The target is a DUF2945 domain-containing protein from Nocardia.

Target sequence: MFDKLAVGDSVAWWADSHGRGVEAHDPKAVLRSGRVVSVHHHPTEPNRVVACLVECRAPAAGVYIATIRPDQGHQPTVLTRADDH

Starting nanobody, numbered sequentially along its chain: QVQLQESGGGLVQAGGSLRLSCAASGRTSSIYVIGWFRQAPGKEREFVATVFWSSGAVVYADFVKGRFTLSRDNAKNMVYLQMNSLKPEDTAVYYCGAVTEELTEIRREDYKYWGQGTQVTVSS

Computed backbone of the complex, before any changes:
């Protein structure tokens, strides 16, 4: 799924309190969401995504950036494609 | 401030289908997400699916992939859970719940408003 992410996509993923990716059925799973602001590829493998930066907004904290990574078990779902806005 | 009412539960044979409805009333403009959860006897309540109210985007639990479809009708303040290919393991009370805060981190505790539940029973 990471290889299909584009800047401007809205995404959601399940993570635990330590930010590790978990399954939705995990009792401690938290559903996180935000908008992709950058996609980072492996320096020598241009089709391999290693991280996405996701802009998130919290009422108290304002705007912050979360990092989602395949090696942390994150499995993002696209909520809205950038061109569907 | 937000009231939810489930309907559409019943008895169905394995392989059958049911369509659950969740009617929202009250301050429905404050709804951020509506989700479905289920609870079988002796088990903890488990997440099924949730819809983001403004966009209509849906997130599903892995165990229901391909069998259940969640949709919304904003004009009627309704959410529908179409359940196909039902199995005896799907037997549970199904609840709809609502989050009224814009949160980038949604925990089960953030669903503050709940309906009374509707029973789904799948016989073999």
């Amino acid at each position: 799924m990471f290889d299909k992410l584009a800047v401007g996509d809205s995404v959601a993923w399940w993570a635990d309190s330590h930010g590790r990716g978990v399954e939705a059925h995990d009792p401690k799973a938290v559903l996180r969401s935000g908008r992709v602001v950058s996609v980072h590829h492996h320096p020598t493998e241009p089709n391999r995504v290693v991280a996405c930066l996701v802009e998130c907004r919290a009422p108290a904290a304002g705007v912050y950036i979360a990092t989602i990574r395949p090696d942390q078990g994150h499995q993002p779902t696209v909520l809205t494609r950038a061109d569907d806005h | 401030q937000v009231q939810l009412q489930e309907s559409g539960g019943g008895l169905v044979q394995a392989g059958g289908s049911l369509r659950l409805s969740c009617a929202a009333s009250g301050r429905t403009s404050s709804i951020y997400v509506i989700g479905w959860f289920r609870q079988a006897p002796g088990k903890e309540r488990e997440f099924v699916a949730t819809v983001f109210w403004s966009s209509g985007a849906v997130v599903y639990a892995d165990f229901v992939k391909g069998r259940f479809t969640l949709s919304r009708d904003n004009a009627k303040n309704m959410v529908y859970l179409q359940m196909n290919s039902l199995k005896p393991e799907d037997t549970a009370v199904y609840y709809c719940g609502a989050v009224t805060e814009e949160l980038t981190e949604i925990r089960r505790e953030d669903y503050k408003y709940w309906g009374q539940g509707t029973q789904v029973t799948v016989s073999s």

All structures and binding outcomes here are computed predictions, not laboratory measurements.

## Mutant 1: Leu103→His

Problem: True or false: compared with the reference (the best design so far), Leu103→His in the binder's CDR3 changes predicted binding very little.

Solution: True. Leucine only grazes target Ser33, whereas histidine rests against target Pro59. Binder Thr104 gains packing on target Ser33 and a backbone hydrogen bond with Arg57, but loses its hydrogen bond to Tyr64. These changes may cancel out. The starting design remains the reference.

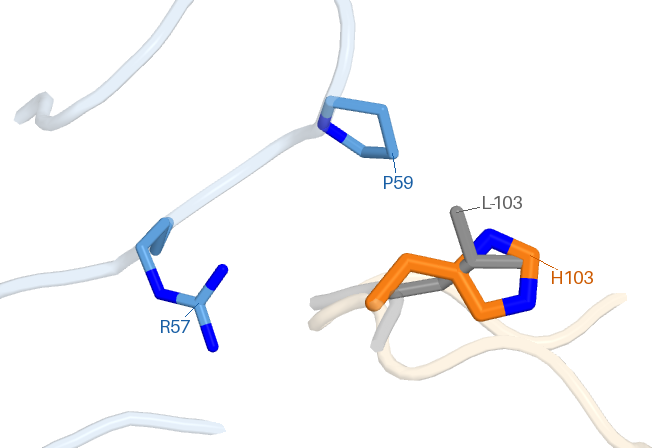
Leu103→His near target Arg57 and Pro59, with the old side chain gray, the new one orange and target residues blue. Here and below, any dashes link polar atoms that lie close in one sampled model; the text counts only contacts that most of the models share.

## Mutant 2: Ala57→Gly

Problem: Is the binder with Ala57→Gly in CDR2 predicted to bind better than the reference?

Solution: Yes, it is the better binder in the model. Alanine packs against target Leu79, which glycine hardly reaches, while binder Phe52 picks up target Ala12. Losing the methyl group, or gaining backbone freedom, may let CDR2 settle more comfortably. This mutant becomes the reference.

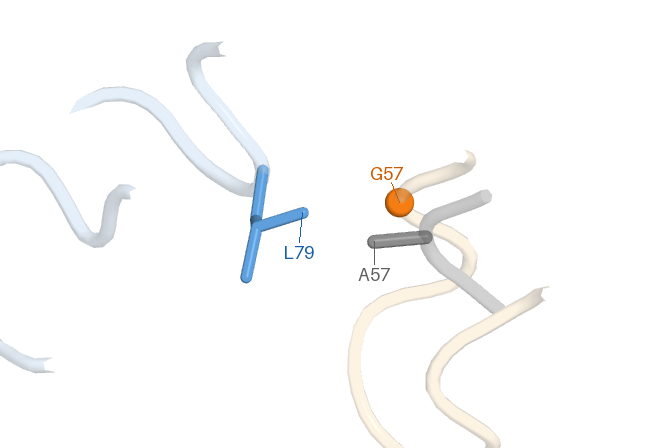
Ala57→Gly beside target Leu79.

## Mutant 3: Tyr32→Asn

Problem: Does Tyr32→Asn in CDR1 improve the binder's predicted affinity?

Solution: No, predicted affinity is steady. Tyrosine just brushes target Ser33, and asparagine makes no lasting contact. Binder Thr104 gains packing on target Ser33 and loses its hydrogen bond to Tyr64. The aromatic ring seems to contribute little. The reference keeps Tyr32.

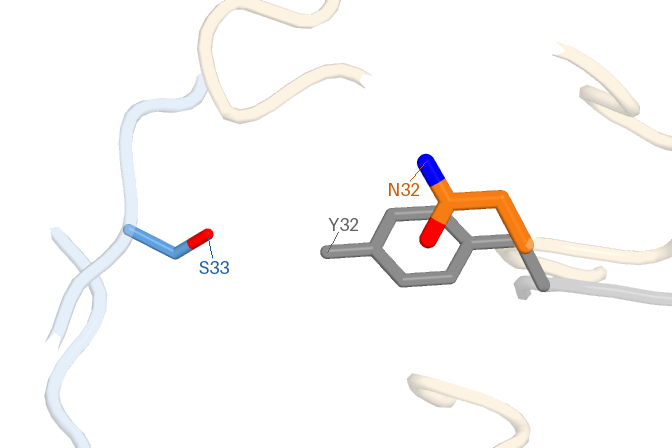
Tyr32→Asn near target Ser33.

## Mutant 4: Thr104→Ser

Problem: Relative to the reference, is the CDR3 mutant Thr104→Ser predicted to bind more tightly or more loosely?

Solution: More tightly. Threonine pairs backbone to backbone with target Ser33, packs on Cys56 and Arg57, and hydrogen-bonds to Tyr64. Serine gives up the Tyr64 bond but keeps the rest, adds backbone pairing with Arg57, and bonds its hydroxyl to the backbones of both Ser33 and Arg57. Without threonine's methyl group, it probably fits closer against these target strands. Ser104 joins Gly57 in the reference.

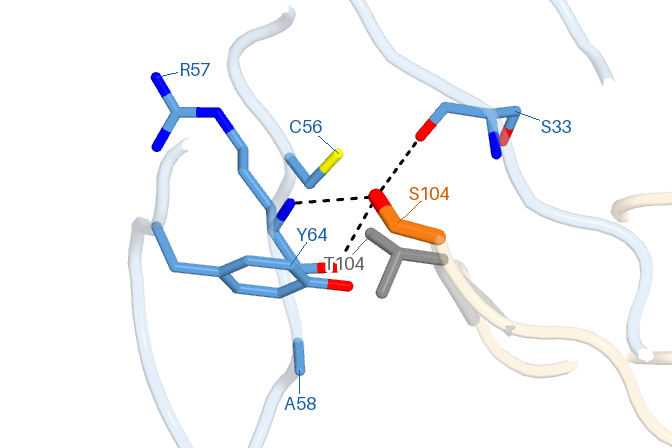
Thr104→Ser among target Ser33, Cys56, Arg57, Ala58 and Tyr64.

## Mutant 5: Leu103→His

Problem: Up, down or flat: how does Leu103→His affect predicted binding now that the binder carries Gly57 and Ser104?

Solution: Up. In this reference, leucine already packs on target Pro59. Histidine covers both Ala58 and Pro59, and binder Glu101 also comes to rest on that proline. The same mutation was neutral earlier, so its value depends on context; perhaps Ser104 positions the loop so that the flat ring can lie against the target. His103 is carried forward.

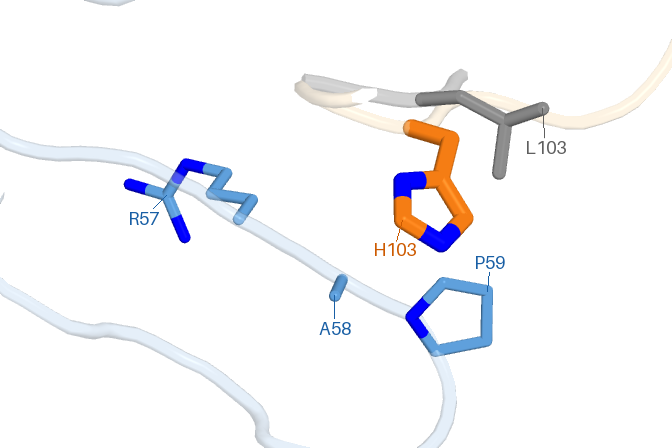
Leu103→His beside target Arg57, Ala58 and Pro59.

## Mutant 6: Val59→Met

Problem: Estimate whether Val59→Met in the binder's CDR2 improves, impairs or maintains binding.

Solution: It is predicted to impair binding. Valine sits on target Trp14 and Leu31. Methionine keeps both and reaches Ala12, Trp13 and Thr77, while binder Phe52 gains target Ala12. The added contacts do not explain the loss, though a long, flexible side chain may fit this hydrophobic patch less well than a compact one. Val59 stays.

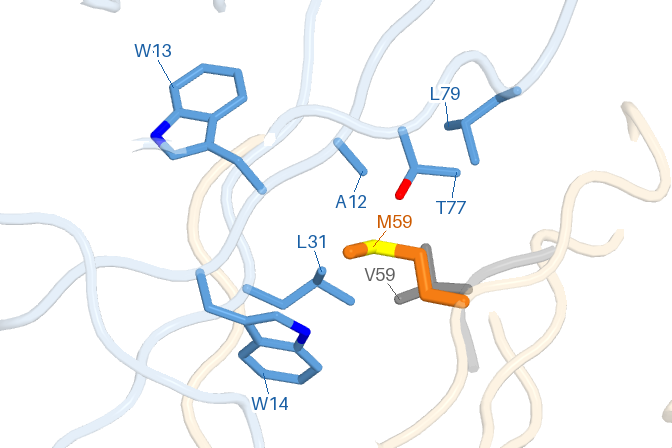
Val59→Met with target Ala12, Trp13, Trp14, Leu31 and Thr77.

## Mutant 7: Ile106→Val

Problem: True or false: Ile106→Val in the binder's CDR3 changes predicted binding very little.

Solution: True. Both residues make the same backbone hydrogen bond with target Leu31, and binder Glu105 adds packing on target Val30. A main-chain interaction can plausibly tolerate a slightly shorter side chain of similar shape. The reference keeps Ile106.

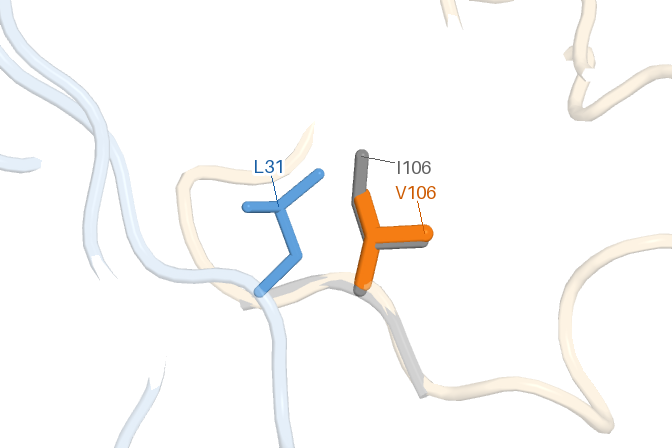
Ile106→Val beside target Leu31.

## Mutant 8: Gly57→Arg

Problem: Is the binder with Gly57→Arg in CDR2 predicted to bind better than the reference?

Solution: No, it is a far poorer binder in the model. Where glycine skims target Leu79, arginine packs on it and hydrogen-bonds to the backbones of Val78 and Leu79. Binder Ile106 gains target Leu31, but binder Phe52, Val59 and His103 lose their packing on target Ser33, Leu31 and Ala58, respectively. Since glycine also outperforms alanine, a side chain here may push the binder out of its preferred seat. Gly57 stays.

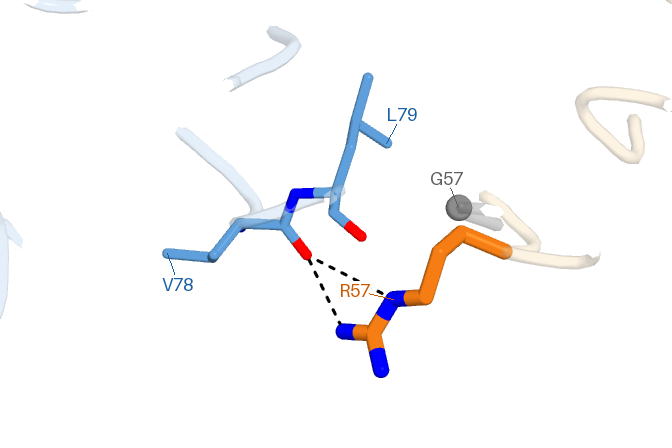
Gly57→Arg beside target Val78 and Leu79.

## Mutant 9: Ser104→Val

Problem: Does Ser104→Val in CDR3 improve the binder's predicted affinity?

Solution: No, predicted affinity drops sharply. Valine packs on target Ala58 and Tyr64, abandoning all of serine's hydrogen bonds with Ser33 and Arg57. Binder Glu101 and His103 lose their packing around target Pro59, although binder Glu105 and Ile106 gain target Val30 and Leu31. A branched side chain without a hydroxyl appears to unseat the loop. Ser104 stays.

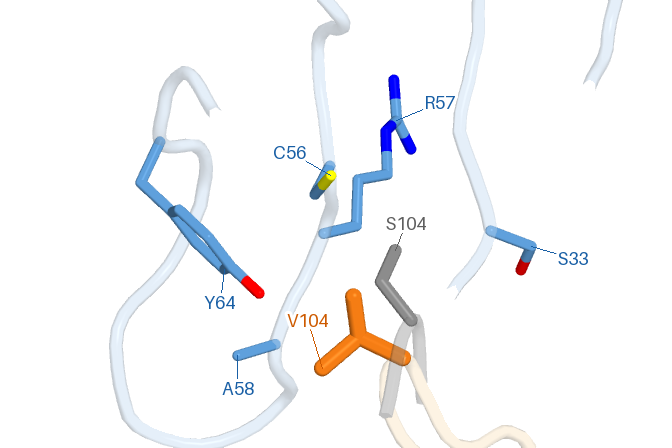
Ser104→Val among target Ser33, Cys56, Arg57, Ala58 and Tyr64.

## Mutant 10: Glu105→Pro

Problem: Relative to the reference, is the CDR3 mutant Glu105→Pro predicted to bind more tightly or more loosely?

Solution: Much more loosely. Glutamate packs on target Arg32 and hydrogen-bonds to Tyr64; proline only packs, on Val30 and Arg32. Binder Ser104 loses its backbone pairing with target Ser33, and binder Glu101 and His103 slip off target Pro59 and Ala58, respectively. New contacts from binder Tyr32, Phe52 and Ser104 do not compensate. Proline's rigid ring probably distorts the loop, and it also removes a negative charge beside the target's arginine. Glu105 stays.

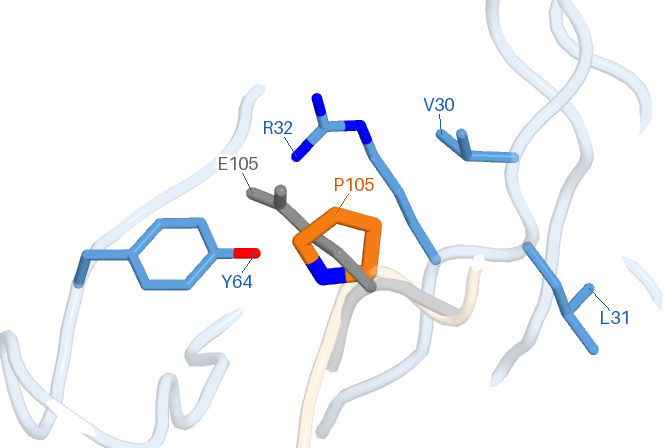
Glu105→Pro with target Val30, Leu31, Arg32 and Tyr64.

## Mutant 11: Phe52→Leu

Problem: Up, down or flat: how does Phe52→Leu in the binder's CDR2 affect predicted binding?

Solution: Down, by a lot. Phenylalanine packs across target Leu31, Ser33 and Leu79, and leucine makes only glancing contact with them. Hydrophobicity alone seems insufficient: spanning this surface appears to take the reach of the ring. Phe52 stays.

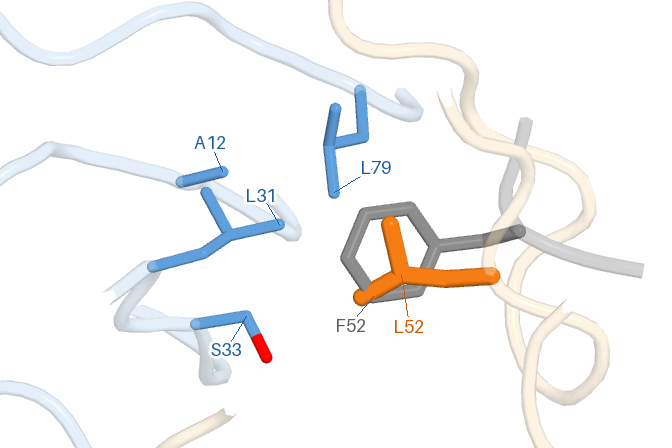
Phe52→Leu facing target Ala12, Leu31, Ser33 and Leu79.

## Mutant 12: Ser104→Tyr

Problem: Estimate whether Ser104→Tyr in the binder's CDR3 improves, impairs or maintains binding.

Solution: It is predicted to impair binding severely. Tyrosine keeps the backbone pairing with target Ser33 and Arg57 and extends its packing to Ala58 and Tyr64, but serine's side-chain hydrogen bonds disappear. Binder Glu101 leaves target Pro59, and binder Glu105 loses its bond to target Tyr64, despite some new packing on Val30 and Leu31. Tyrosine's hydroxyl presumably lies too far out to replace serine's. Ser104 stays.

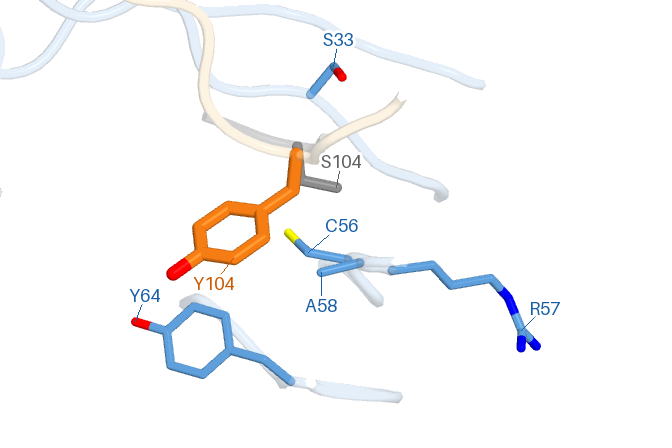
Ser104→Tyr among target Ser33, Cys56, Arg57, Ala58 and Tyr64.

## Mutant 13: Ser104→Leu

Problem: True or false: Ser104→Leu in the binder's CDR3 changes predicted binding very little.

Solution: False; predicted binding deteriorates greatly. Like valine, leucine lies against target Ala58 and Tyr64 and forfeits the hydrogen bonds with Ser33 and Arg57. Binder Glu101 and His103 again lose their grip around target Pro59. Extra packing on target Ala12, Val30 and Leu31 is apparently no substitute for the polar anchor. Ser104 stays.

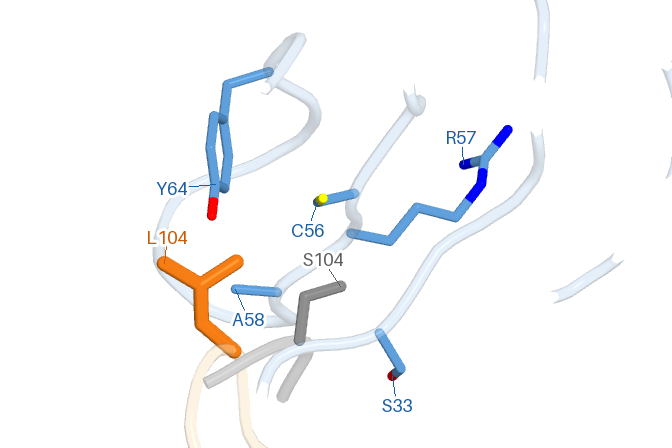
Ser104→Leu among target Ser33, Cys56, Arg57, Ala58 and Tyr64.

## Mutant 14: Ser104→Thr

Problem: Is the binder with Ser104→Thr, which restores the starting residue, predicted to bind better than the reference?

Solution: No, it is a much poorer binder in the model. Threonine keeps the backbone pairing with target Ser33 and Arg57, but its hydroxyl bonds only to Arg57's backbone, and it packs against Ser33 instead. Binder Glu101 loses target Pro59 and binder His103 loses target Ala58, while binder Ile106 gains target Leu31. Even an extra methyl group seems enough to crowd the site and shift the loop. Ser104 stays.

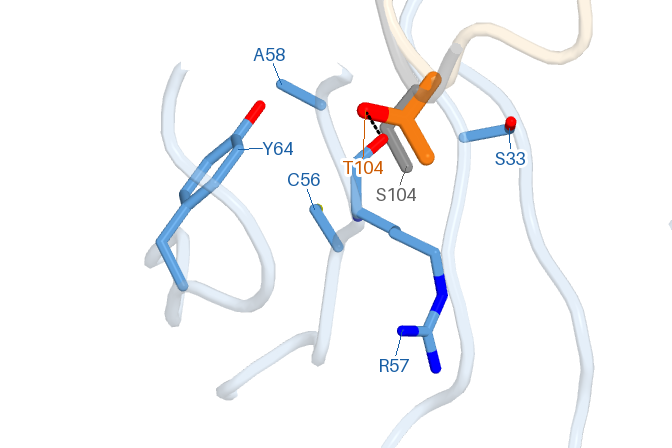
Ser104→Thr among target Ser33, Cys56, Arg57, Ala58 and Tyr64.

## Mutant 15: Glu102→Pro

Problem: Does Glu102→Pro in CDR3 improve the binder's predicted affinity?

Solution: No, predicted affinity holds steady. Glutamate lightly touches target Arg57 and Pro59, and proline merely grazes Pro59. Unlike binder position 105, this one sits at the fringe of the interface, which may be why it accepts proline. The reference keeps Glu102.

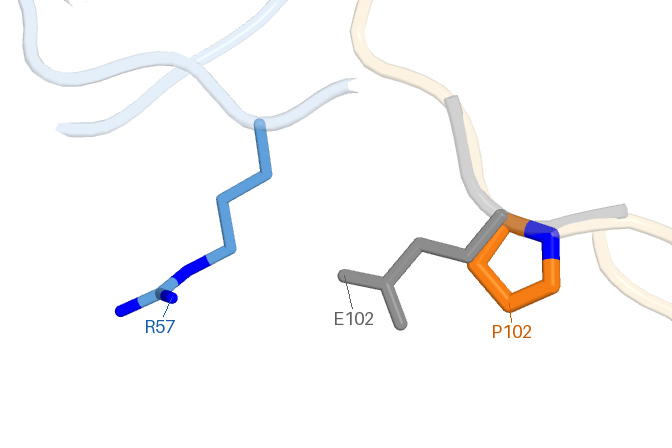
Glu102→Pro near target Arg57.

## Mutant 16: Phe52→Ala

Problem: Relative to the reference, is the CDR2 mutant Phe52→Ala predicted to bind more tightly or more loosely?

Solution: Far more loosely. Alanine removes the ring that covers target Leu31, Ser33 and Leu79, and the binder can no longer be placed reliably, so its new contacts are uncertain. Together with the leucine mutant, this suggests that the ring is a main anchor. Phe52 stays.

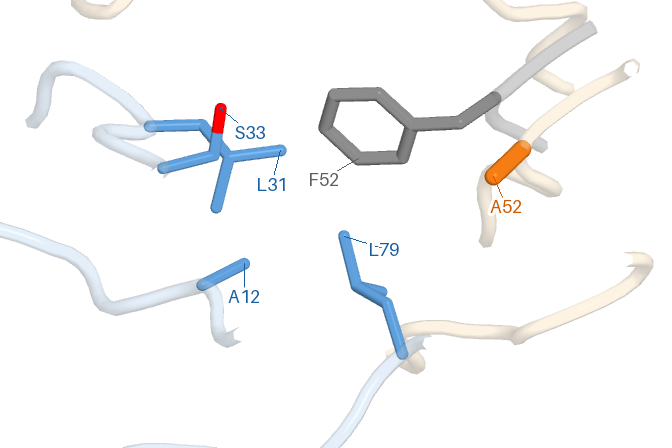
Phe52→Ala with target Ala12, Leu31, Ser33 and Leu79.

## Mutant 17: Ser104→Gly

Problem: Up, down or flat: how does Ser104→Gly in the binder's CDR3 affect predicted binding?

Solution: Steeply down. Glycine retains the backbone pairing with target Ser33 and Arg57 but loses the hydroxyl's bonds and the packing on Cys56 and Arg57. Binder Glu101 and His103 lose target Pro59 and Ala58, respectively, while binder Phe52 gains target Ala12. Smallness alone is not enough; the site appears to need a well-placed hydroxyl too. Ser104 stays.

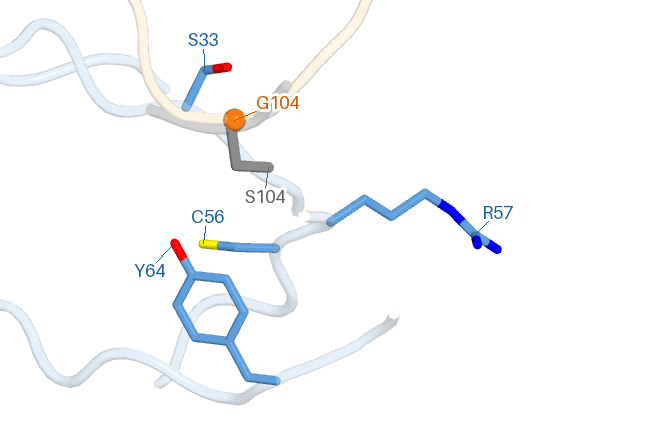
Ser104→Gly among target Ser33, Cys56, Arg57 and Tyr64.

## Mutant 18: Arg108→Lys

Problem: Estimate whether Arg108→Lys in the binder's CDR3 improves, impairs or maintains binding.

Solution: It is predicted to maintain binding. Arginine scarcely meets Ala24 in a target loop, and lysine has no consistent contact. The positive charge is preserved, and there seems to be little to lose here. The reference keeps Arg108.

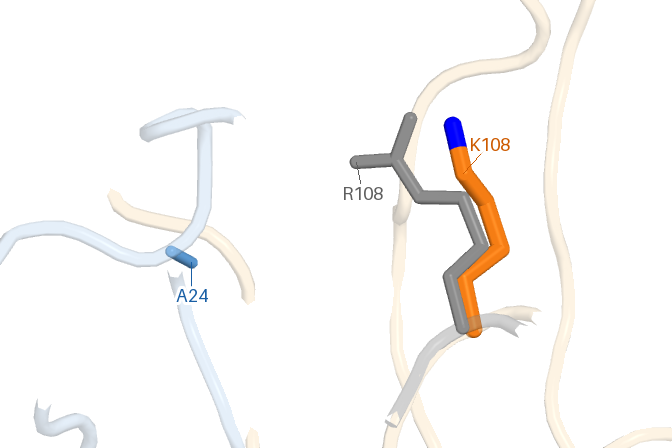
Arg108→Lys near target Ala24.

## Mutant 19: Ser55→Met

Problem: True or false: Ser55→Met in the binder's CDR2 changes predicted binding very little.

Solution: True. Serine just reaches target Thr80, while methionine packs on Leu79 and Thr80. The added contact brings no clear benefit, possibly because it is offset by the cost of holding a flexible side chain still. The reference keeps Ser55.

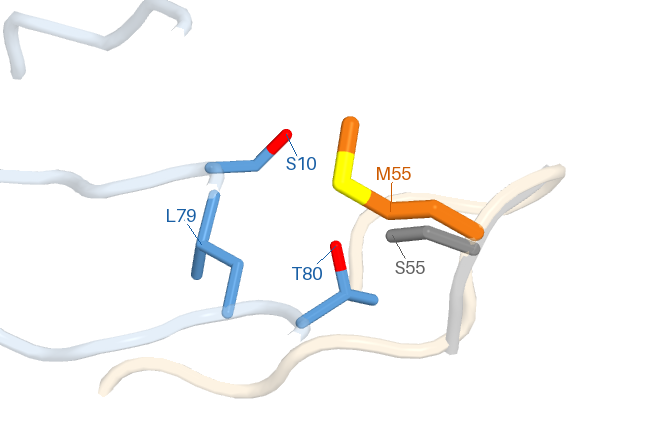
Ser55→Met near target Ser10, Leu79 and Thr80.

## The best design

Mutant 5, carrying Ala57→Gly, Thr104→Ser and Leu103→His, is the best overall. It is predicted to bind far better than the starting design, and its interface is modelled with confidence.

Final sequence: QVQLQESGGGLVQAGGSLRLSCAASGRTSSIYVIGWFRQAPGKEREFVATVFWSSGGVVYADFVKGRFTLSRDNAKNMVYLQMNSLKPEDTAVYYCGAVTEEHSEIRREDYKYWGQGTQVTVSS

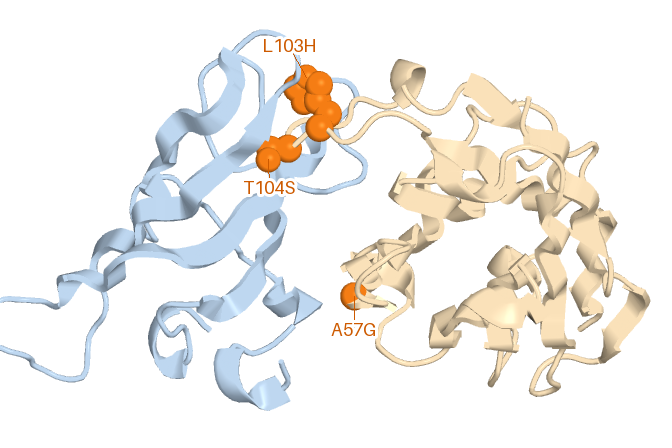
The final complex, with the target pale blue, the binder pale orange and the side chains that differ from the start as orange spheres.

## What this target wants

The predictions favor a CDR3 that hydrogen-bonds to the target's strands, with binder position 104 pairing with target Ser33 and Arg57, and position 106 with Leu31. Position 104 calls for serine, which is small and places a hydroxyl against the target's backbone. Beside it, they favor His103 over target Ala58 and Pro59, and Glu105 against target Arg32 and Tyr64.

In CDR2, they favor the large ring of Phe52 across target Leu31, Ser33 and Leu79, compact Val59 on target Trp14 and Leu31, and glycine at binder position 57. Binder Phe47 on target Trp14, Glu101 on Pro59 and Arg107 on Val30 also contribute contacts, but their side chains remain untested.

Binder positions 32, 55, 102, 106 and 108 tolerate the substitutions tried. The predictions argue against shrinking Phe52, replacing Ser104, putting proline at 105, or adding bulk at 57 or 59, even when the larger side chain touches more of the target.